The target was phosphomethylpyrimidine kinase, or possibly one domain of it, from a candidate division WOR-3 bacterium: MEVFMSESDAVIQKLNQAVQLIESCAELVLLVPEVRTNIVFALPDASTPADVAAVDGRITVVNNRPKAAGPVRFGASDHLARFVLELRRFAPAVRSAVNFRWNERIRKVVEKWAGQHGFRIGIIDRSREPKELLGKDRMSVPWKVEQVLQSTGGIVPEVVSETSGWGKEPMFILLGPEPVVVAQRLVDIARIYHQSA

The starting binder was a nanobody, numbered sequentially along its chain: QVQLVESGGGLVQAGGSLRLSCAASGSDFEKYNAGWYRQAPGKQRELVAAISSKDKAFYADSVKGRFTISRDNAKNTVYLQMNSLKPGDTAVYYCNLVQYTEQGAIQYWGQGTQVTVSS

Folding the sequences together gives this model.
């Protein structure tokens, strides 16, 4: 008799595996941003943030190691989940994302790594955000996706760089079909960064 | 394994209209995103319009309100309706399909069709 696993249980299980991979990578400490890292995984038919699993409390740093602050659960991300949901209108295979720290040293590593893989980097320059959207993060998501698509010539990229927001921490976001894929890419970037330091 | 053939280009006066077609050979057309790009002499290739496998369209700012991208999955064809043409729209127009894979996005290109807009 086969054990039957729901799609929700499979999403939770796969996201837990990716979180374990992140937590096992000490090199990631320098890439965890002040707002913390989160990783999301959407159900195949996800339409709202309630259909997207993430880490409750995000991933922070404890004892010089990445550490999930709480369990994986549905509805534990708003902005990153909405960003994935909007991108999926253009690339349904994109179901997962993870954010990490942006600075000039990390940017150089990301650009080299992306170039070696033939990956595209989408650009969100928040200095160009319309004034009526400022302070309305949920309403800015469609604008952000439009900026990404403009910057890549209409292709949903593997990496997004978001900068120039007043009072907003700059951020990289990795995009992919499953959380282990984006988590492994983050681990790879962190290890390259560690070696180049 | 995908081949793309553009048609419908030509010479047109400013203010006129043209409809470009791109016929795709191969399987799984309905699963690809499609797009139109253009390249004028001495310039880089730029996006004109894209349409997702779920019919979500995206346009370059320079063509919004004048151009319409559409697709017909039964005919394996993507279209670009170009209205209110300007001399600045003169370029070679390329059809593009995008396949999103676990290893990244793969692009397939046509050979292009010339559009010339006279003043």
């Amino acid at each position: 008799m086969e054990v039957f696993m729901s799609e929700s249980d499979a999403v939770i299980q796969k996201l837990n595996q990716a979180v374990q991979l992140i937590e096992s990578c000490a090199e990631l400490v320098l890439l965890v941003p002040e707002v913390r890292t989160n990783i999301v995984f959407a159900l195949p038919d996800a339409s709202t943030p309630a259909d997207v699993a993430a880490v409750d409390g995000r991933i922070t740093v404890v004892n010089n190691r990445p550490k999930a602050a709480g369990p994986v659960r549905f509805g534990a991300s708003d902005h990153l989940a909405r960003f994935v949901l909007e991108l999926r209108r253009f690339a349904p295979a994109v179901r997962s994302a993870v954010n990490f720290r942006w600075n000039e040293r990390i940017r150089k590593v990301v650009e080299k790594w992306a170039g070696q893989h033939g990956f595209r980097i989408g650009i969100i320059d928040r200095s160009r955000e319309p004034k009526e959207l400022l302070g309305k993060d949920r309403m800015s998501v469609p604008w952000k996706v439009e900026q990404v698509l403009q910057s890549t010539g209409g292709i949903v990229p593997e990496v997004v760089s978001e900068t120039s927001g007043w009072g907003k921490e700059p951020m990289f976001i990795l995009l992919g079909p499953e959380p282990v894929v984006v988590a492994q890419r983050l681990v790879d970037i962190a290890r390259i960064y560690h070696q180049s330091a | 394994q995908v081949q793309l053939v553009e048609s419908g280009g030509g010479l047109v006066q400013a203010g006129g209209s043209l409809r470009l077609s791109c016929a795709a050979s191969g399987s799984d057309f309905e699963k690809y995103n499609a797009g139109w790009y253009r390249q004028a002499p001495g310039k880089q290739r730029e996006l004109v319009a894209a349409i997702s496998s779920k019919d979500k369209a995206f346009y370059a700012d320079s063509v919004k309100g004048r151009f319409t991208i559409s697709r017909d999955n039964a005919k394996n064809t993507v279209y670009l309706q170009m209205n209110s043409l300007k001399p600045g729209d003169t370029a070679v127009y390329y059809c593009n399909l995008v396949q999103y894979t676990e290893q990244g996005a793969i692009q397939y290109w046509g050979q292009g069709t010339q559009v010339t807009v006279s003043s």

All structures and outcomes described here came from model predictions rather than experiments.

## Variant 1: Thr101Ser

Thr101, in the binder's CDR3, had no stable contact with the target. Introduced into this binder, Thr101Ser was a predicted improvement for binding, and the variant became the parent sequence. The serine only grazed target Pro177, while binder Val98 lost its packing on target Ile155, so the contacts did not explain the gain.

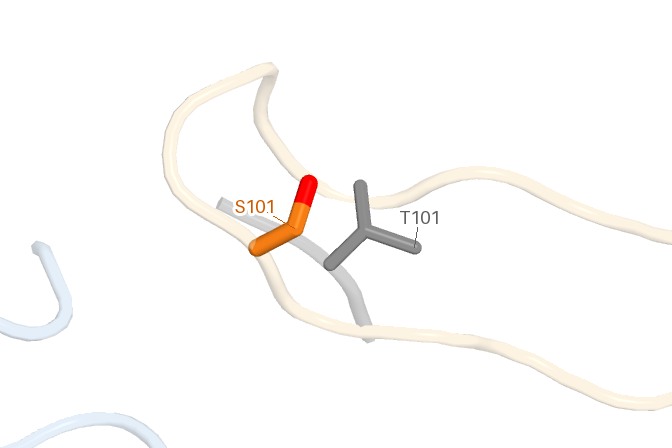
Thr101Ser, with the old side chain gray and the new one orange; target residues, blue in these close-ups, were too distant to draw. Each close-up shows one of several predicted models, with close polar atoms joined by dashes; some don't hold up in repeat predictions, and the text doesn't count them.

## Variant 2: Lys56Ala + Glu102Val

Lys56 in CDR2 packed against target Phe90 and the like-charged Arg89. Glu102 in CDR3 lay against target Pro177 and Val181, near the like-charged Glu178. With Lys56Ala + Glu102Val, the modelled complex stayed about as stable as before, and the parent sequence was retained. Both charge conflicts disappeared, but so did the Val181 contact, perhaps offsetting any benefit.

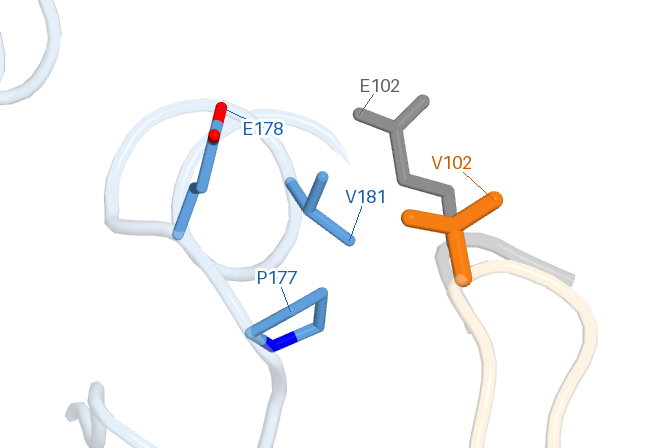
Glu102Val beside target Pro177, Glu178 and Val181.

## Variant 3: Ala57Ile

Ala57 in CDR2 only brushed target Phe90. Here Ala57Ile sharply lowered predicted binding and was dropped. No reliable bound arrangement emerged. The branched side chain may have disturbed the neighboring binder residues that packed on Phe90.

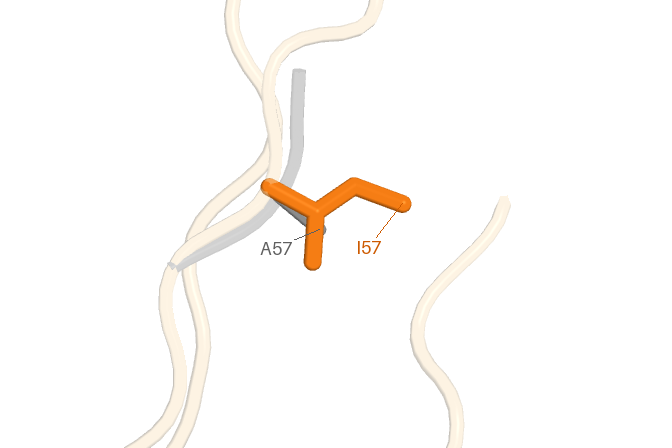
Ala57Ile laid onto the parent's pose, with no target residue close enough to draw.

## Variant 4: Ala34Pro + Phe58Leu

Ala34 in CDR1 had no lasting target contact, while Phe58 in CDR2 packed on the target's helical residues Phe90, Leu149 and Gln150. Introduced together, Ala34Pro + Phe58Leu improved computed binding and were carried forward.

Pro34 stayed off the target, and Leu58 packed on Phe90, Glu146 and Leu149. Binder Asp61 and the Tyr59 backbone gained hydrogen bonds to target Gln150, and binder Lys56 formed a salt bridge with target Glu86, although some packing was lost elsewhere. The smaller leucine may have let CDR2 settle against the helices, but neither mutation was tested alone.

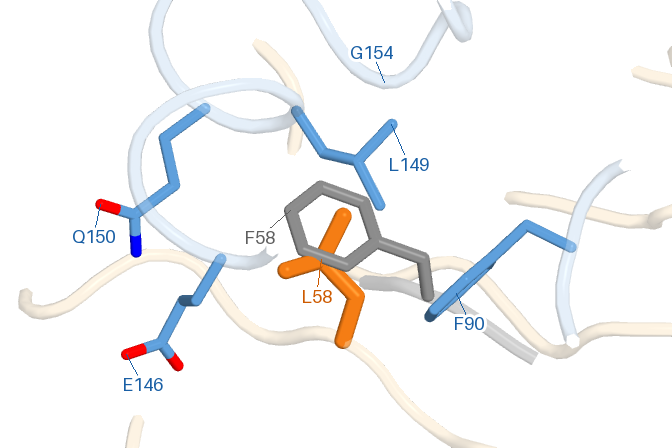
Phe58Leu among target Phe90, Glu146, Leu149 and Gln150.

## Variant 5: Leu58Arg + Tyr100Arg

Leu58 rested on target Phe90, Glu146 and Leu149. Tyr100 in CDR3 packed on target Phe90, Ala91 and Val156 and hydrogen-bonded to the Val156 backbone. Owing to Leu58Arg + Tyr100Arg, the predicted complex weakened greatly, and the pair was discarded. The binder had no dependable placement. Burying charge against these largely nonpolar patches was probably costly, though either arginine could have been responsible.

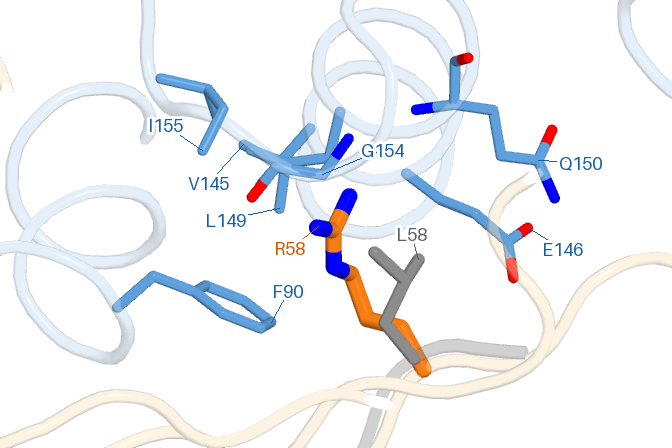
Leu58Arg laid onto the parent's pose, near target Phe90, Glu146, Leu149 and Gln150.

## Variant 6: Lys54Arg

Lys54 in CDR2 made only glancing contact with target Arg89. Here Lys54Arg kept predicted binding steady and was not adopted. Arg54 sat near the like-charged target Arg88, and framework Tyr37 gained packing on target Gly153. Exchanging one positive side chain for another apparently mattered little at this basic patch.

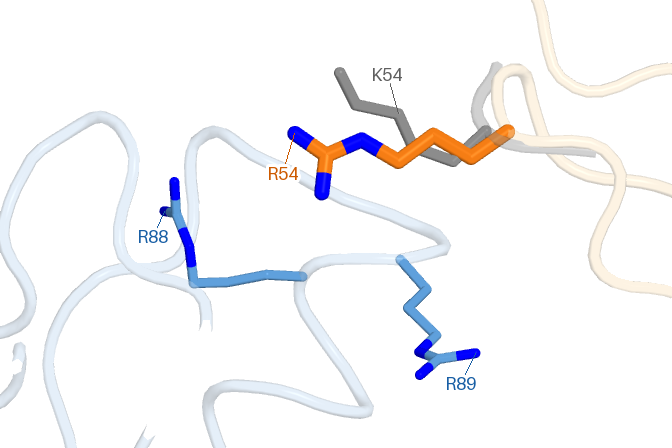
Lys54Arg beside target Arg88 and Arg89.

## Variant 7: Lys56Ala + Ala105Val

Lys56 formed a salt bridge with target Glu86 and packed on Phe90, but lay close to the positive Arg89. Ala105 in CDR3 just reached target Ile155. Introduced into this binder, Lys56Ala + Ala105Val was a modelled improvement for binding, giving a new parent sequence.

Ala56 packed on Arg89 and Phe90, giving up both the salt bridge and the repulsion. Val105 packed on Ile155, while binder Gln107 lost that contact. Lys56Ala had been part of a neutral pair in variant 2, which hinted that valine's extra nonpolar surface helped, but the parent and the accompanying mutation differed.

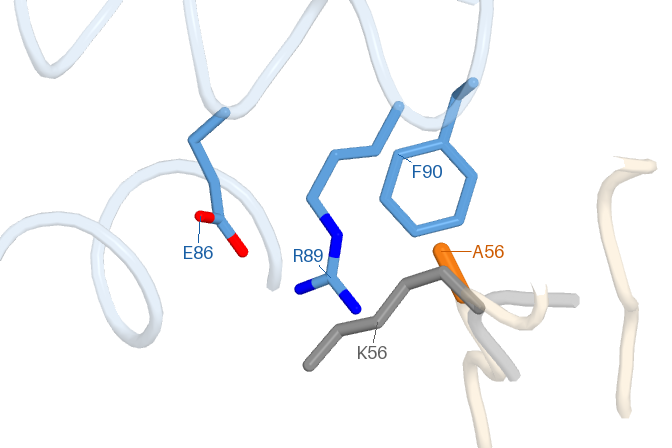
Lys56Ala beside target Glu86, Arg89 and Phe90.

## Variant 8: Asn33Asp + Tyr100Ala

Asn33 in CDR1 hydrogen-bonded to the target's Phe90 backbone. Tyr100 packed on target Ala91 and Val156 and bonded to the latter's backbone. Owing to Asn33Asp + Tyr100Ala, the computed complex weakened severely, so the parent sequence stood. No convincing binding mode remained. Aspartate lacks asparagine's hydrogen-bond donor, and alanine lacks tyrosine's ring and hydroxyl; either loss could have sufficed.

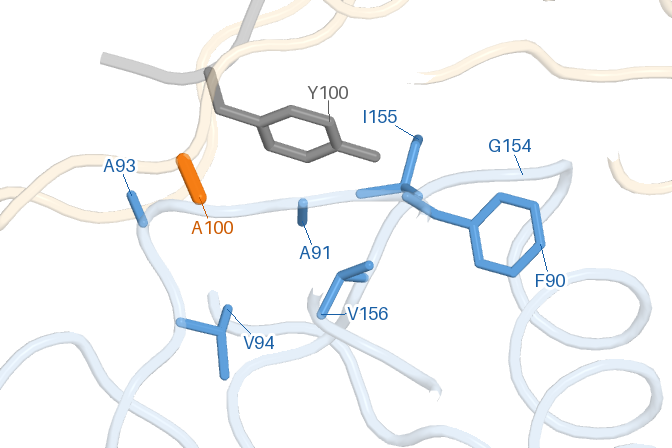
Tyr100Ala near target Phe90, Ala91, Ile155 and Val156.

## Variant 9: Glu102Thr

In this parent sequence, Glu102 no longer had a persistent target contact. Here Glu102Thr left predicted binding essentially level and was set aside. The threonine lightly touched target Pro177. Together with variant 2, this suggested that the side chain at position 102 contributed little.

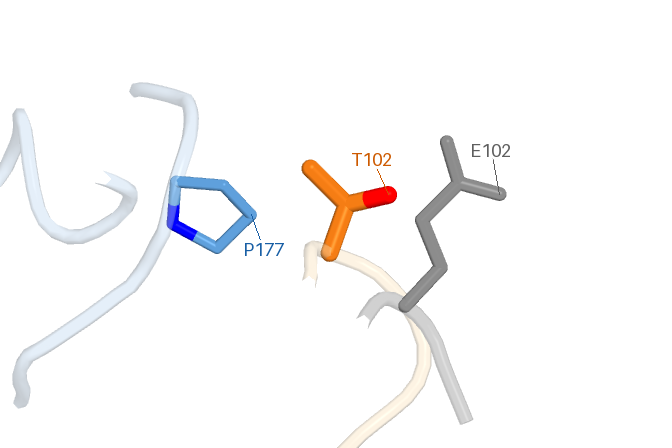
Glu102Thr near target Pro177.

## Variant 10: Ser52Ile

Ser52 in CDR2 hydrogen-bonded to the backbone of target Arg89 and packed on Phe90. Introduced into this binder, Ser52Ile was a major setback for predicted binding and was rejected. The model could not place the binder with any certainty. Isoleucine removed the hydroxyl and added bulk where a small polar side chain probably fitted closely.

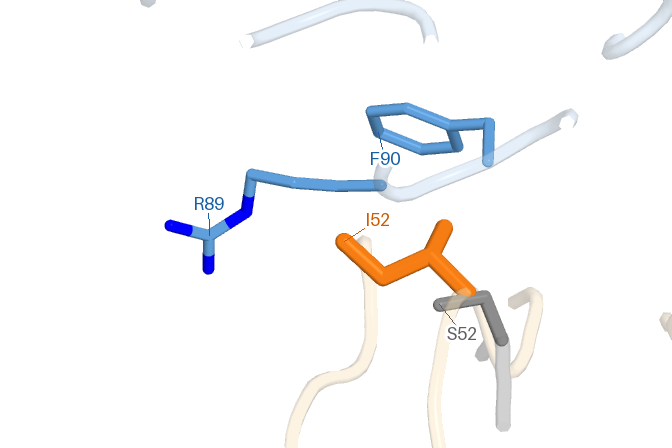
Ser52Ile beside target Arg89 and Phe90.

## Variant 11: Tyr59Phe + Val105Pro

Tyr59 in CDR2 bonded to target Gln150 through its own backbone, and Val105 packed on target Ile155. With Tyr59Phe + Val105Pro, the modelled complex held about as well as before, and the parent sequence was kept. Both interactions survived, and binder Gln107 regained its packing on Ile155. A backbone bond needs no tyrosine hydroxyl, and proline apparently offered a nonpolar surface comparable to valine's.

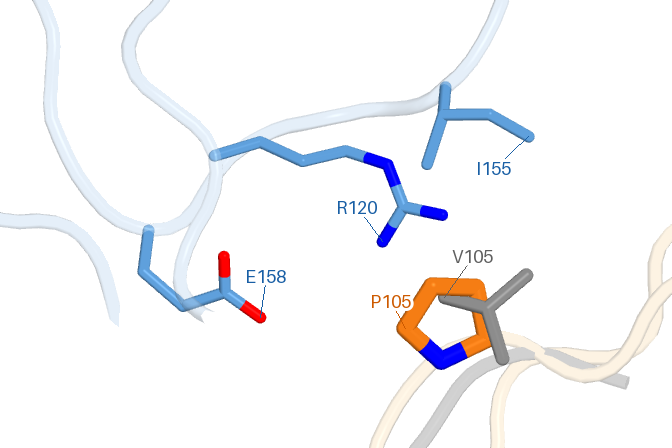
Val105Pro near target Arg120, Ile155 and Glu158.

## Variant 12: Lys31Arg

Lys31 in CDR1 did not consistently reach the target. Here Lys31Arg kept computed binding steady and was not carried forward. Arginine also stayed clear of the target, so this conservative exchange probably had little to act on.

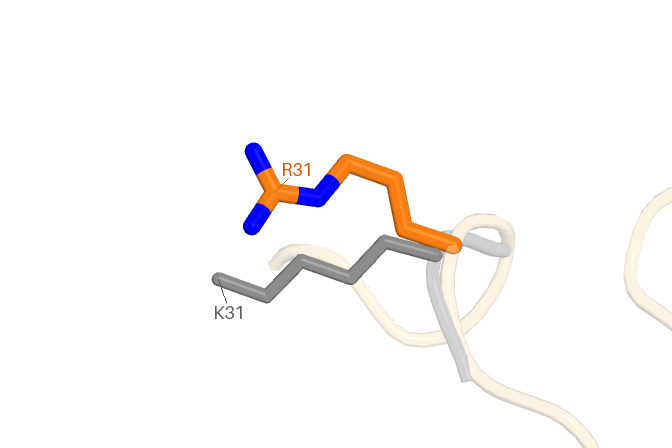
Lys31Arg, with no target residue near enough to draw.

## Variant 13: Lys54Pro + Tyr59Phe

Lys54 now packed on target Arg89, while the Tyr59 backbone bonded to target Gln150. Introduced together, Lys54Pro + Tyr59Phe was a neutral change for predicted binding, leaving the parent sequence in place. Phe59 preserved the backbone bond. Pro54 lost touch with the target, but the backbone of binder Asp55 gained a hydrogen bond to Arg89, possibly compensating.

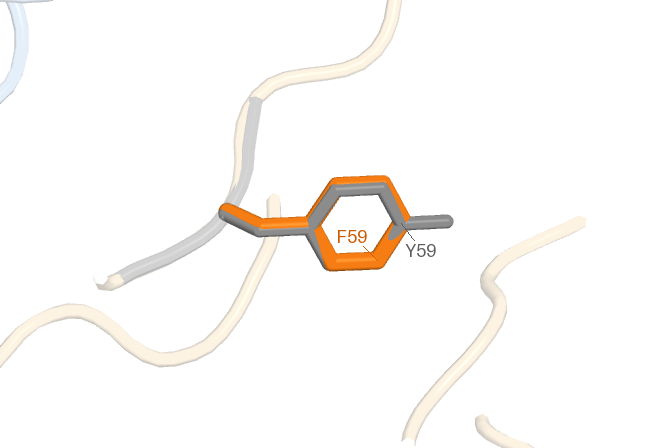
Tyr59Phe, with no target residue within drawing distance.

## Variant 14: Ser52Tyr + Ala56Arg

Ser52 bonded to the target's Arg89 backbone and touched Phe90, and Ala56 packed on both residues. Owing to Ser52Tyr + Ala56Arg, the predicted complex weakened markedly, and neither mutation was kept.

Tyr52 still packed on Phe90 but bonded to the backbone of target Gly154 instead. Arg56 kept the packing but brought positive charge back beside Arg89. In the framework, Asp61 lost its hydrogen bond to target Gln150, and Lys64 its salt bridge with target Glu146. The added bulk may have pried these contacts apart.

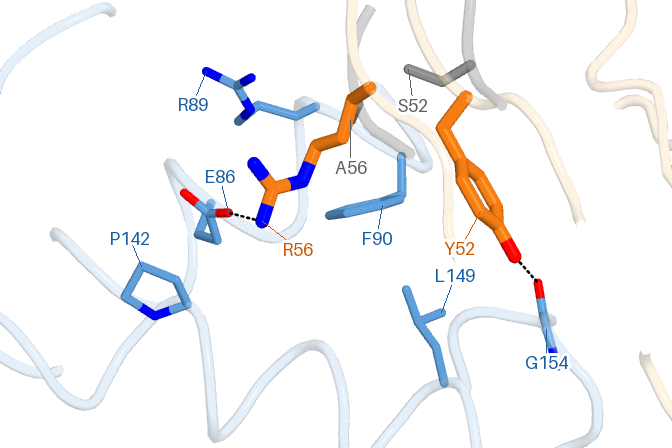
Ser52Tyr + Ala56Arg among target Glu86, Arg89, Phe90, Leu149 and Gly154.

## Variant 15: Lys54Ile + Ala56Phe

Lys54 packed on target Arg89, and Ala56 on both Arg89 and Phe90. Here Lys54Ile + Ala56Phe lowered modelled binding steeply and was discarded. Ile54 scarcely reached Arg89, and although Phe56 touched the same residues as alanine had, the binder shifted on the target. Since position 54 had tolerated arginine and proline, the rigid ring at 56 was the likelier cause, though it was not tested alone.

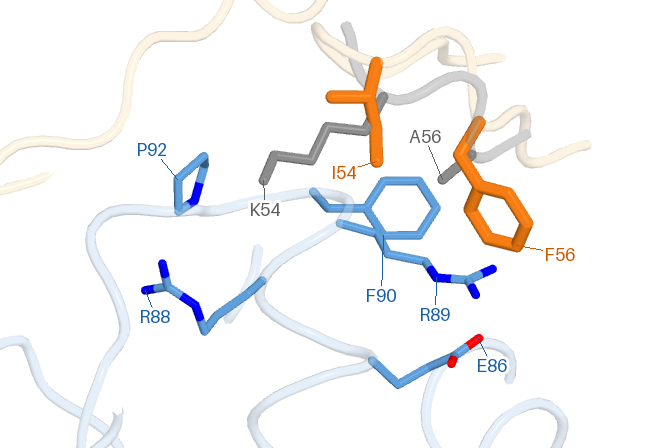
Lys54Ile + Ala56Phe near target Glu86, Arg88, Arg89, Phe90 and Pro92.

## Variant 16: Ser52Val + Val98Ile

Ser52 contacted target Phe90 and bonded to the Arg89 backbone, while Val98 in CDR3 packed on target Ile155. Introduced into this binder, Ser52Val + Val98Ile was a large predicted setback for binding and was dropped. No well-defined complex resulted. As in variants 10 and 14, a larger side chain had displaced the serine and its hydroxyl, which plausibly explained the loss and left Val98Ile's own effect unknown.

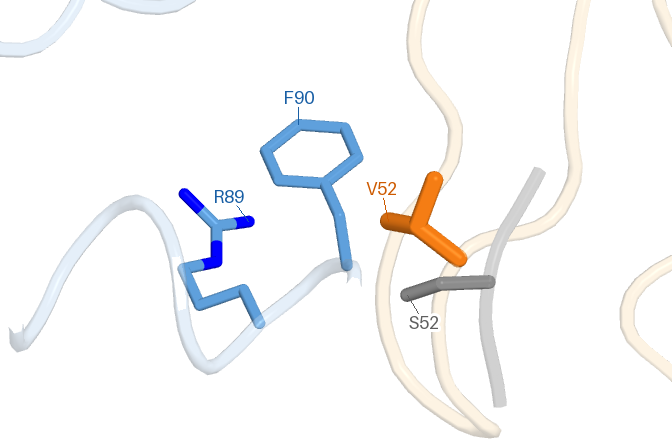
Ser52Val beside target Arg89 and Phe90.

## What the predictions favored

The best design was variant 7, which carried Ala34Pro + Lys56Ala + Phe58Leu + Thr101Ser + Ala105Val and was predicted to bind far better than the starting nanobody: QVQLVESGGGLVQAGGSLRLSCAASGSDFEKYNPGWYRQAPGKQRELVAAISSKDAALYADSVKGRFTISRDNAKNTVYLQMNSLKPGDTAVYYCNLVQYSEQGVIQYWGQGTQVTVSS

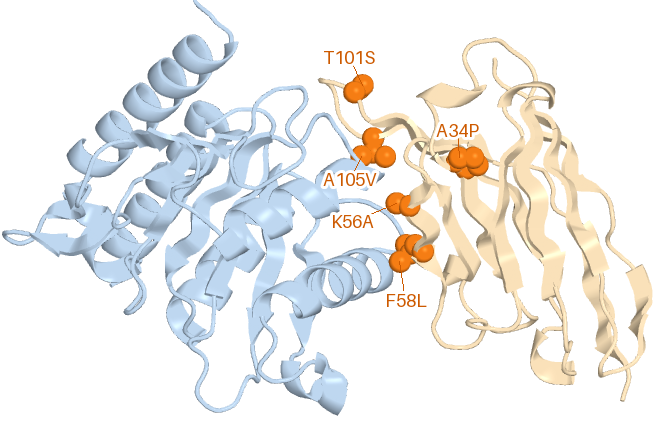
The final complex, with the target pale blue, the binder pale orange and the mutated side chains as orange spheres.

Around target Arg89 and Phe90, the predictions favored compact binder side chains: serine at 52 and asparagine at 33 to bond with the target backbone, alanine at 56, and leucine at 58 reaching across to Leu149. Asp61, Lys64 and the backbone at 59 supplied polar partners for target Gln150 and Glu146. Along the adjoining target loop, framework Tyr37 and Leu47 met Gly153, modest nonpolar residues at 98 and 105 covered Ile155, and Tyr100 combined packing with a hydrogen bond at Val156.

The side chains at 31, 54, 59 and 102 tolerated at least some change. The predictions argued against replacing Ser52 or enlarging Ala57. On the less certain evidence of paired mutations, they also disfavored arginine or phenylalanine at 56, positive charge at 58, a negative charge at 33, and giving up Tyr100.